Engineer: The target is a polyhydroxyalkanoic acid system protein from Myxococcota: MKTHKIPHDLDLDLAKLAARKAAEAYGERFAEYNYKANWVRDDRVELSFEVMGKRLDGAMTVKPRQLDLELDVPFMFRPFQSKAISLIEREALSWIEKARKGELS

The starting nanobody is: EVQLVESGGGLVQPGRSLTLSCAASGFTVSTNLMGWYRQAPGKQRELVAAILIGLATYADSVKGRFTISRDNAKNSIYLQMNSLRPEDTALYYCARIVYEDEDSPYPYWGQGTQVTVSS

In silico complex, binder last:
Amino acid sequence: MKTHKIPHDLDLDLAKLAARKAAEAYGERFAEYNYKANWVRDDRVELSFEVMGKRLDGAMTVKPRQLDLELDVPFMFRPFQSKAISLIEREALSWIEKARKGELS
Amino acid sequence: EVQLVESGGGLVQPGRSLTLSCAASGFTVSTNLMGWYRQAPGKQRELVAAILIGLATYADSVKGRFTISRDNAKNSIYLQMNSLRPEDTALYYCARIVYEDEDSPYPYWGQGTQVTVSS
Repeated sequence: MKTHKIPHDLDLDLAKLAARKAAEAYGERFAEYNYKANWVRDDRVELSFEVMGKRLDGAMTVKPRQLDLELDVPFMFRPFQSKAISLIEREALSWIEKARKGELS
Repeated sequence: EVQLVESGGGLVQPGRSLTLSCAASGFTVSTNLMGWYRQAPGKQRELVAAILIGLATYADSVKGRFTISRDNAKNSIYLQMNSLRPEDTALYYCARIVYEDEDSPYPYWGQGTQVTVSS
């Protein structure tokens, strides 16, 4: 499993808040994929989805200057993995920008 | 019963566009790996595009010209085909892609819809 690093320039507490708001916001959109977000620490959320009876697992760790994204996808979904990473990075950068502007809802 | 019904094929001139549709029943497209395959006469069936959740992949020969999409409310997928070329002429199949083994895809397909690109 590779860790993908997404830089941010937020204060750490603000970065953690942005991550909490993001995880919460996706609950409705991904409900049909049995989306689960489990905060195992104040700086780390474990994520899971289910599609076609297979689990897709991920985690995001909020560090002082970066977000660490981990994905563990079944082999049959590997052709989509780089696209998923790119999408998640674009979404994360969008949330960082919202936080920077004071727009976290 | 699982059914996949393709439509939208036809005869078009090179450089033109065509949209294929696939209506699915017996399963939900949004929670499945869906794709479009094509088969030209005398050739093997090849994957053209696939969609999973909201992510799409494409064969190199169609990147930038074709777009796969999904409409969950209609339980349907589509293939927007732009800048069509004669080598795109084929019978196009909507597919639900499953795997028997980790690396052995086992697609379920519809009857197909013919696309012919000719002057």

Analyst: All structures and binding effects here are predictions, not measurements, and may be mistaken.

Engineer: Numbering each chain sequentially, what does I53L in the binder's CDR2 do?

Analyst: It is expected to hurt. Isoleucine rests against target Y33, whereas the leucine variant cannot be placed reliably on the target. The two side chains are equally large, so shape, perhaps isoleucine's branch near the backbone, seems to matter.

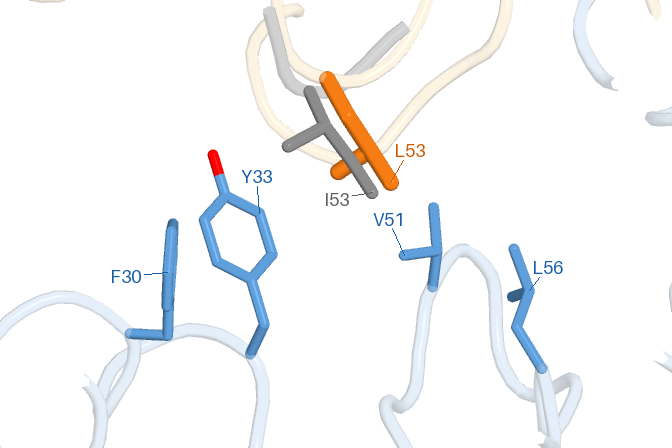
I53L, with the old side chain gray, the new one orange, and target F30, Y33, V51 and L56 blue. The close-ups each come from a single predicted structure, whose polar contacts are dashed; the description keeps to bonds found in a majority of the models.

Engineer: What about Y99M in CDR3?

Analyst: Predicted binding is about the same. Tyrosine and methionine both lie against target M76, suggesting that this contact does not require a ring. The parent sequence keeps Y99.

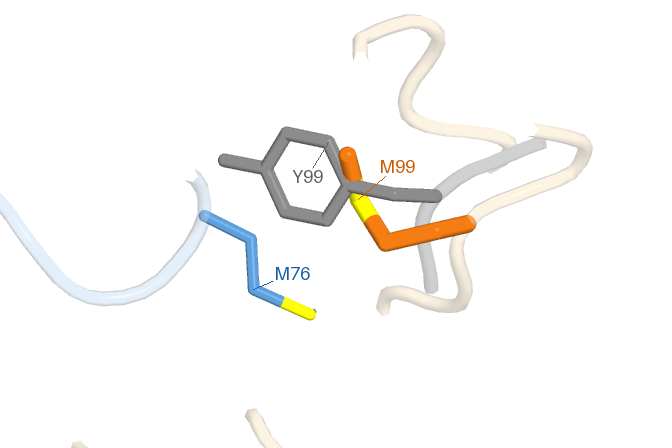
Y99M beside target M76.

Engineer: And D103G, in the same loop?

Analyst: Predicted affinity hardly moves. Aspartate only grazes target F75 and glycine makes no lasting contact, so there is apparently little to lose. D103 stays.

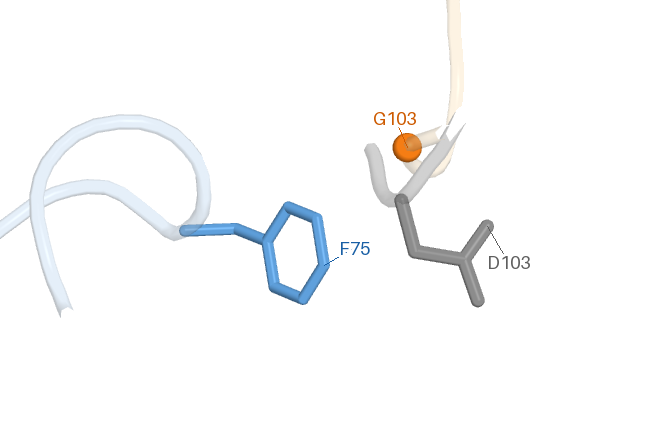
D103G with target F75.

Engineer: How does T31M in CDR1 fare?

Analyst: It is expected to make little difference and is not kept. Threonine touches target E32 and Y33, while methionine touches Y33 and V51. Trading one neighbour for another may simply balance out.

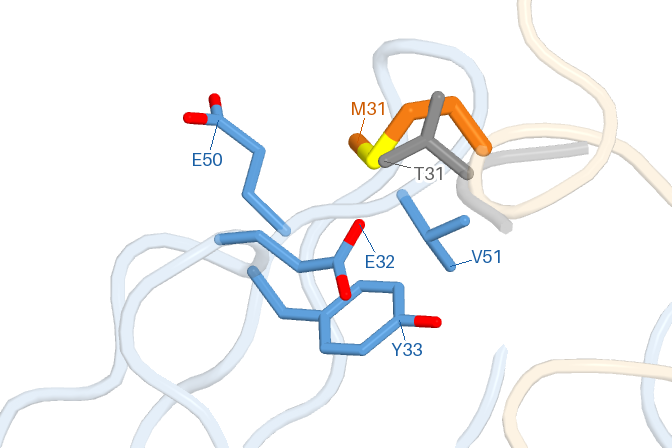
T31M with target E32, Y33, E50 and V51.

Engineer: What happens with I53V?

Analyst: Predicted binding is weaker, so I53 remains. Its contact with target Y33 gives way to an uncertain binding pose. Valine keeps the early branch but is a carbon shorter, so alongside leucine's result, this suggests that both reach and shape count.

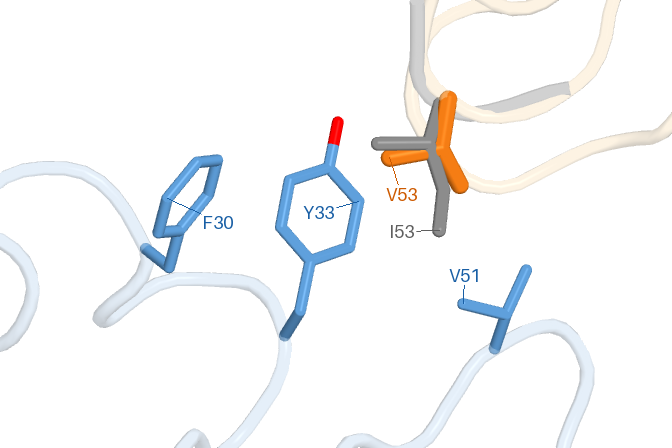
I53V with target F30, Y33 and V51.

Engineer: What does T57I do in CDR2?

Analyst: Predicted affinity rises, and this becomes the parent sequence. Both residues sit against target P79 and F80. Isoleucine offers hydrocarbon where threonine has a hydroxyl, which probably suits those nonpolar rings better.

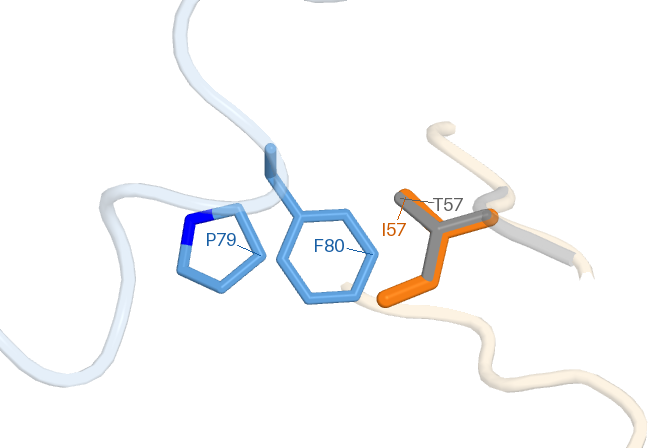
T57I beside target P79 and F80.

Engineer: And E102N in CDR3?

Analyst: Predicted binding is essentially unchanged, so E102 stays. Glutamate forms a salt bridge with target K54, while asparagine has no stable partner. The bridge may be worth little, as is common when water competes for the charges.

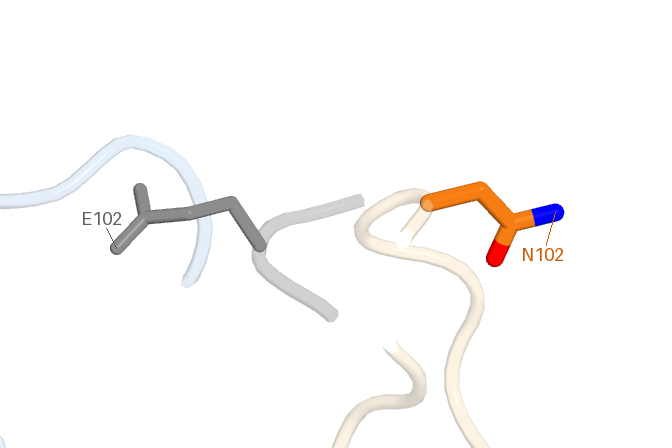
E102N, with the old binder laid onto the new pose and no target residue near enough to draw.

Engineer: What comes of S104Y, just along that loop?

Analyst: Predicted affinity stays level, and serine is retained. Neither residue engages the target consistently, so the added ring seems to find nothing to lean on.

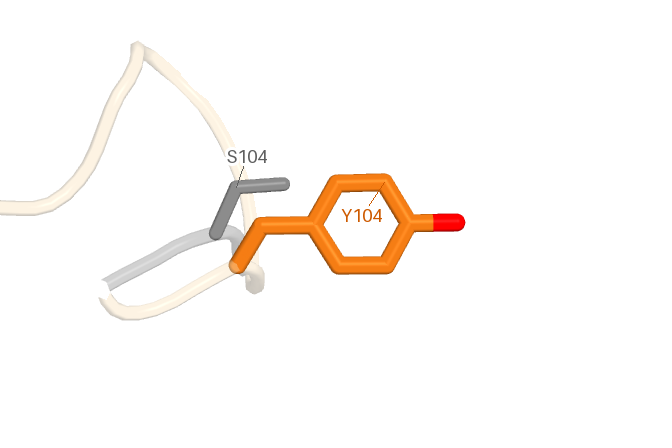
S104Y, with no target residue close enough to show.

Engineer: How about L52S in CDR2?

Analyst: It is expected to hurt badly and is dropped. Leucine nestles against target F77 and F80, but with serine no dependable pose emerges. A small polar group probably cannot replace leucine's hydrophobic cover over those rings.

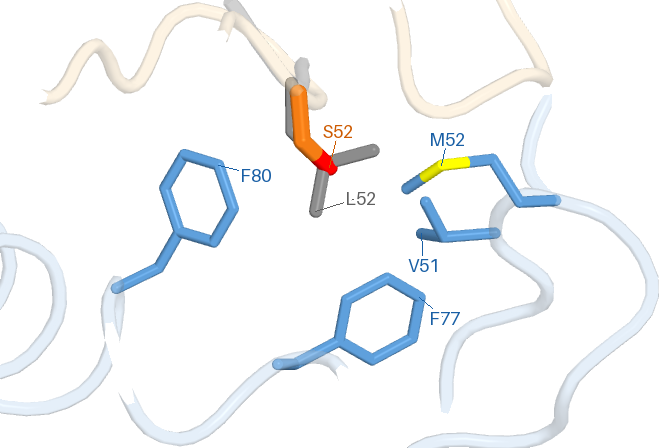
L52S with target V51, M52, F77 and F80.

Engineer: Back at binder position 57, what does I57W do?

Analyst: Predicted affinity falls sharply, so I57 is kept. Tryptophan meets target P79 and F80 just as isoleucine does, so the contacts alone do not explain the loss. Its rigid double ring may be too bulky to fit comfortably.

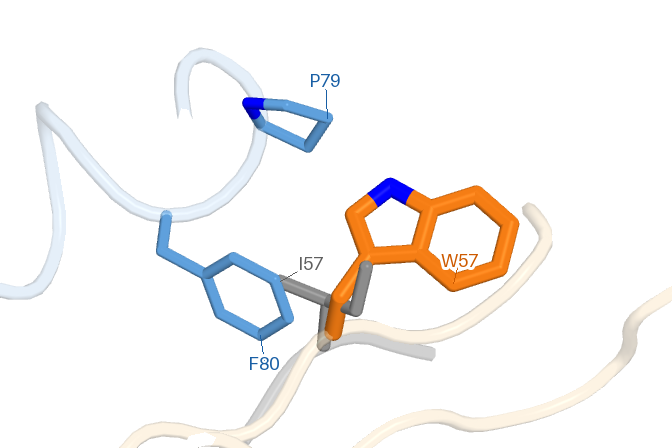
I57W beside target P79 and F80.

Engineer: And Y99F in CDR3?

Analyst: This substitution is expected to help, and it joins the parent sequence. The ring stays against target M76 and loses only its hydroxyl. Since methionine brings no gain here, the preference may be for a side chain that is both aromatic and nonpolar.

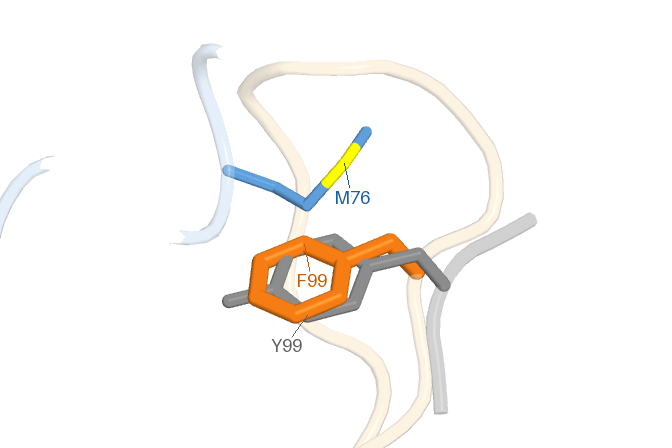
Y99F beside target M76.

Engineer: What is the effect of S30F in CDR1?

Analyst: Predicted binding is much weaker, and S30 stays. Serine hydrogen-bonds to target E32 and has a backbone hydrogen bond with target Y33. Phenylalanine keeps the backbone bond and presses against both residues, but loses the bond to E32. That loss, or the added bulk, is the likely cost.

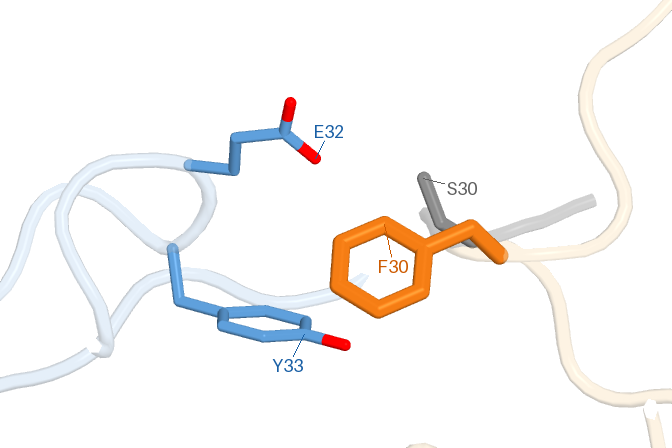
S30F with target E32 and Y33.

Engineer: What about S30D instead?

Analyst: Predicted affinity falls steeply here too, so serine remains. The backbone bond to target Y33 survives, but the hydrogen bond to target E32 is replaced by two negative charges close together. Both substitutions point to the value of a small hydrogen-bond donor, with repulsion a probable extra penalty for aspartate.

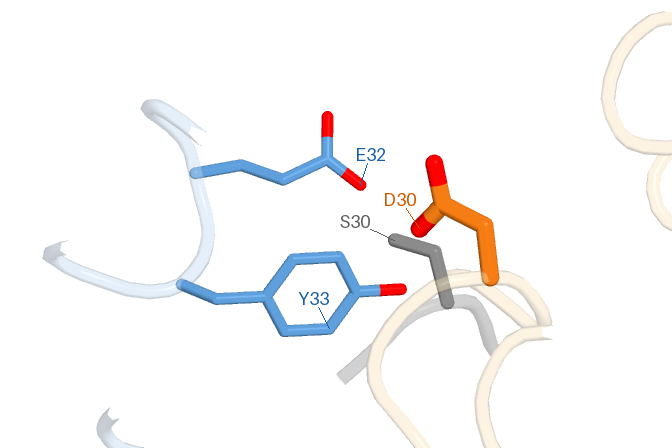
S30D with target E32 and Y33.

Engineer: How does G54E in CDR2 turn out?

Analyst: Predicted binding is stronger, and E54 enters the parent sequence. Glycine has no regular partner, whereas glutamate forms a salt bridge with target R29 and lies against target F30. Binder I53 also gains contact with F30, while binder E102 loses contact with target F75. The new charge pair and packing plausibly outweigh that loss.

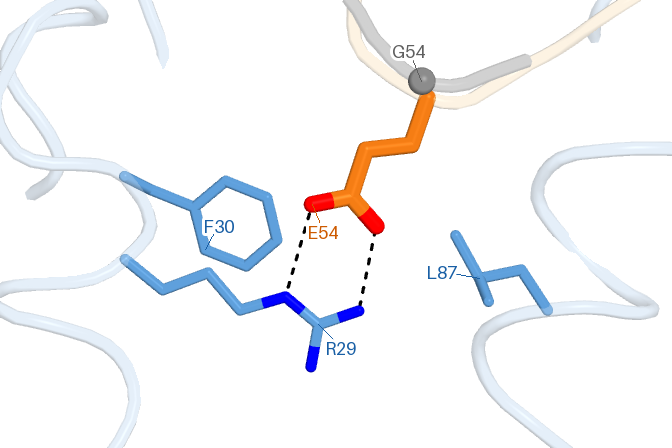
G54E with target R29, F30 and L87.

Engineer: What does S30D do in this parent sequence?

Analyst: It is again expected to hurt, though less severely than in the earlier trial, and is not adopted. As before, aspartate keeps the backbone bond to target Y33 but trades serine's hydrogen bond for a like charge near target E32. The contacts around binder E54 might cushion the damage.

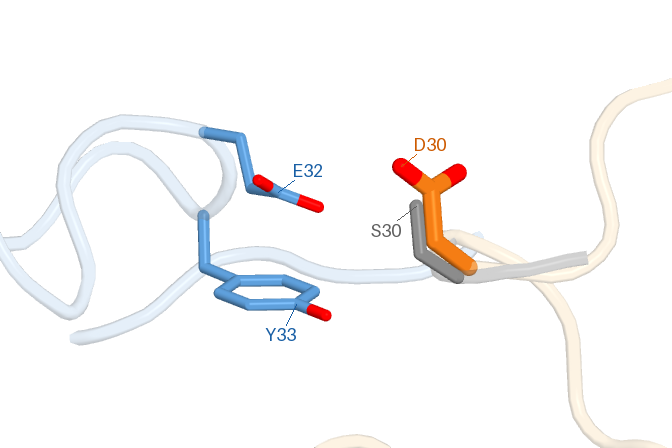
S30D beside target E32 and Y33.

Engineer: And L33V in CDR1?

Analyst: Predicted affinity falls, so leucine stays. It touches target M52 and F80. Valine keeps both and adds target F77, while binder I53 picks up target V51. These gains do not account for the result, though the shorter side chain may fill the space less snugly.

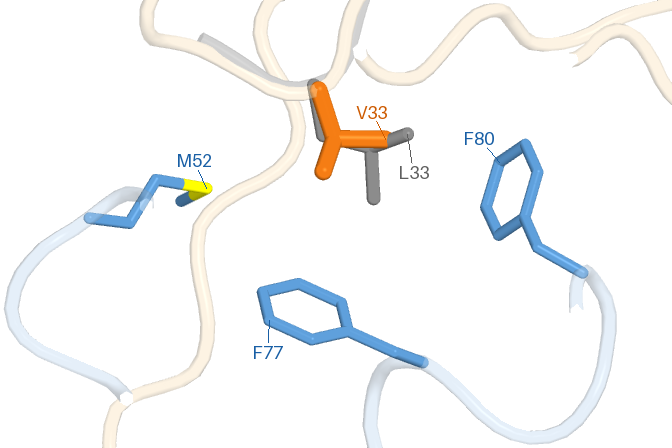
L33V with target M52, F77 and F80.

Engineer: What follows from A56G in CDR2?

Analyst: No real change in binding is expected, and A56 is retained. Alanine only brushes target F80 and K83, and glycine just brushes K83, so the methyl group appears to contribute little.

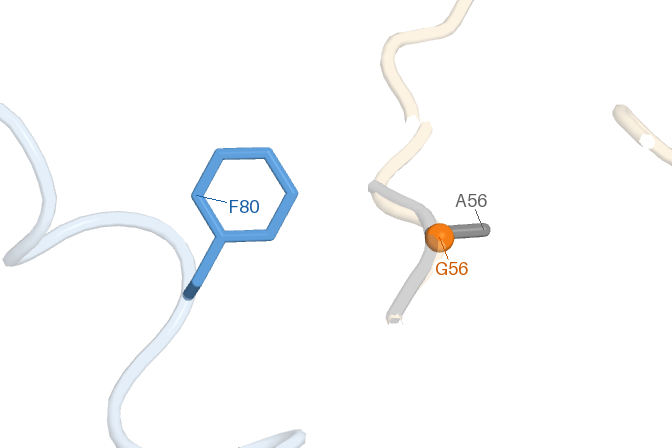
A56G with target F80.

Engineer: How about D103N in CDR3?

Analyst: Predicted binding holds steady, and the parent sequence is unchanged. Aspartate now rests against target F75, and asparagine does the same. The negative charge seems unimportant, consistent with the earlier glycine trial.

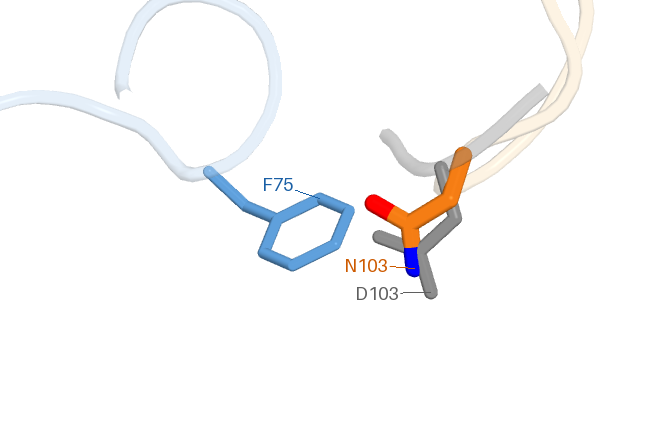
D103N beside target F75.

Engineer: Which design is best overall?

Analyst: The one carrying T57I+Y99F+G54E, whose predicted binding is far stronger than the starting nanobody's and whose interface is modelled with confidence: EVQLVESGGGLVQPGRSLTLSCAASGFTVSTNLMGWYRQAPGKQRELVAAILIELAIYADSVKGRFTISRDNAKNSIYLQMNSLRPEDTALYYCARIVFEDEDSPYPYWGQGTQVTVSS

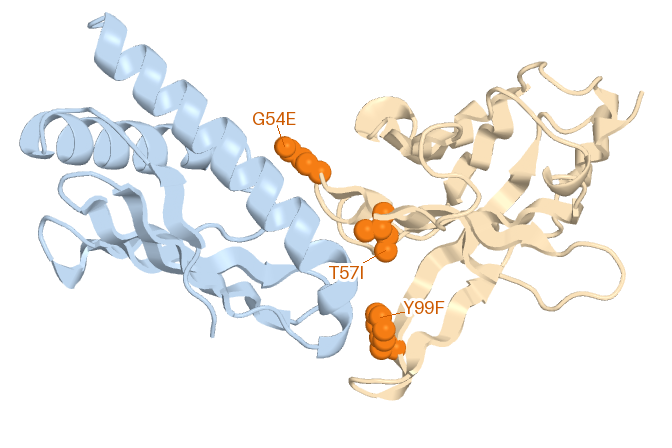
The final complex, with the target pale blue, the binder pale orange, and the side chains changed by T57I+Y99F+G54E as orange spheres.

Engineer: What does this target want from a binder?

Analyst: The predictions favor closely fitted hydrophobic side chains around target F80. Binder L33, L52, L55 and I57 all meet that ring, and L55, though never varied, also reaches target K83, A84 and L87. Isoleucine is preferred at binder position 53, against target F30 and Y33, and phenylalanine at 99, against target M76. Among polar contacts, the predictions favor serine at 30 to hydrogen-bond with target E32 and glutamate at 54 to pair with target R29. Binder positions 31, 56 and 102 to 104 appear indifferent to the substitutions tried.

The binder changes expected to hurt are a bulky or acidic residue at 30, a small polar one at 52, shortening at 33, shortening or rebranching at 53, and a side chain as large as tryptophan at 57.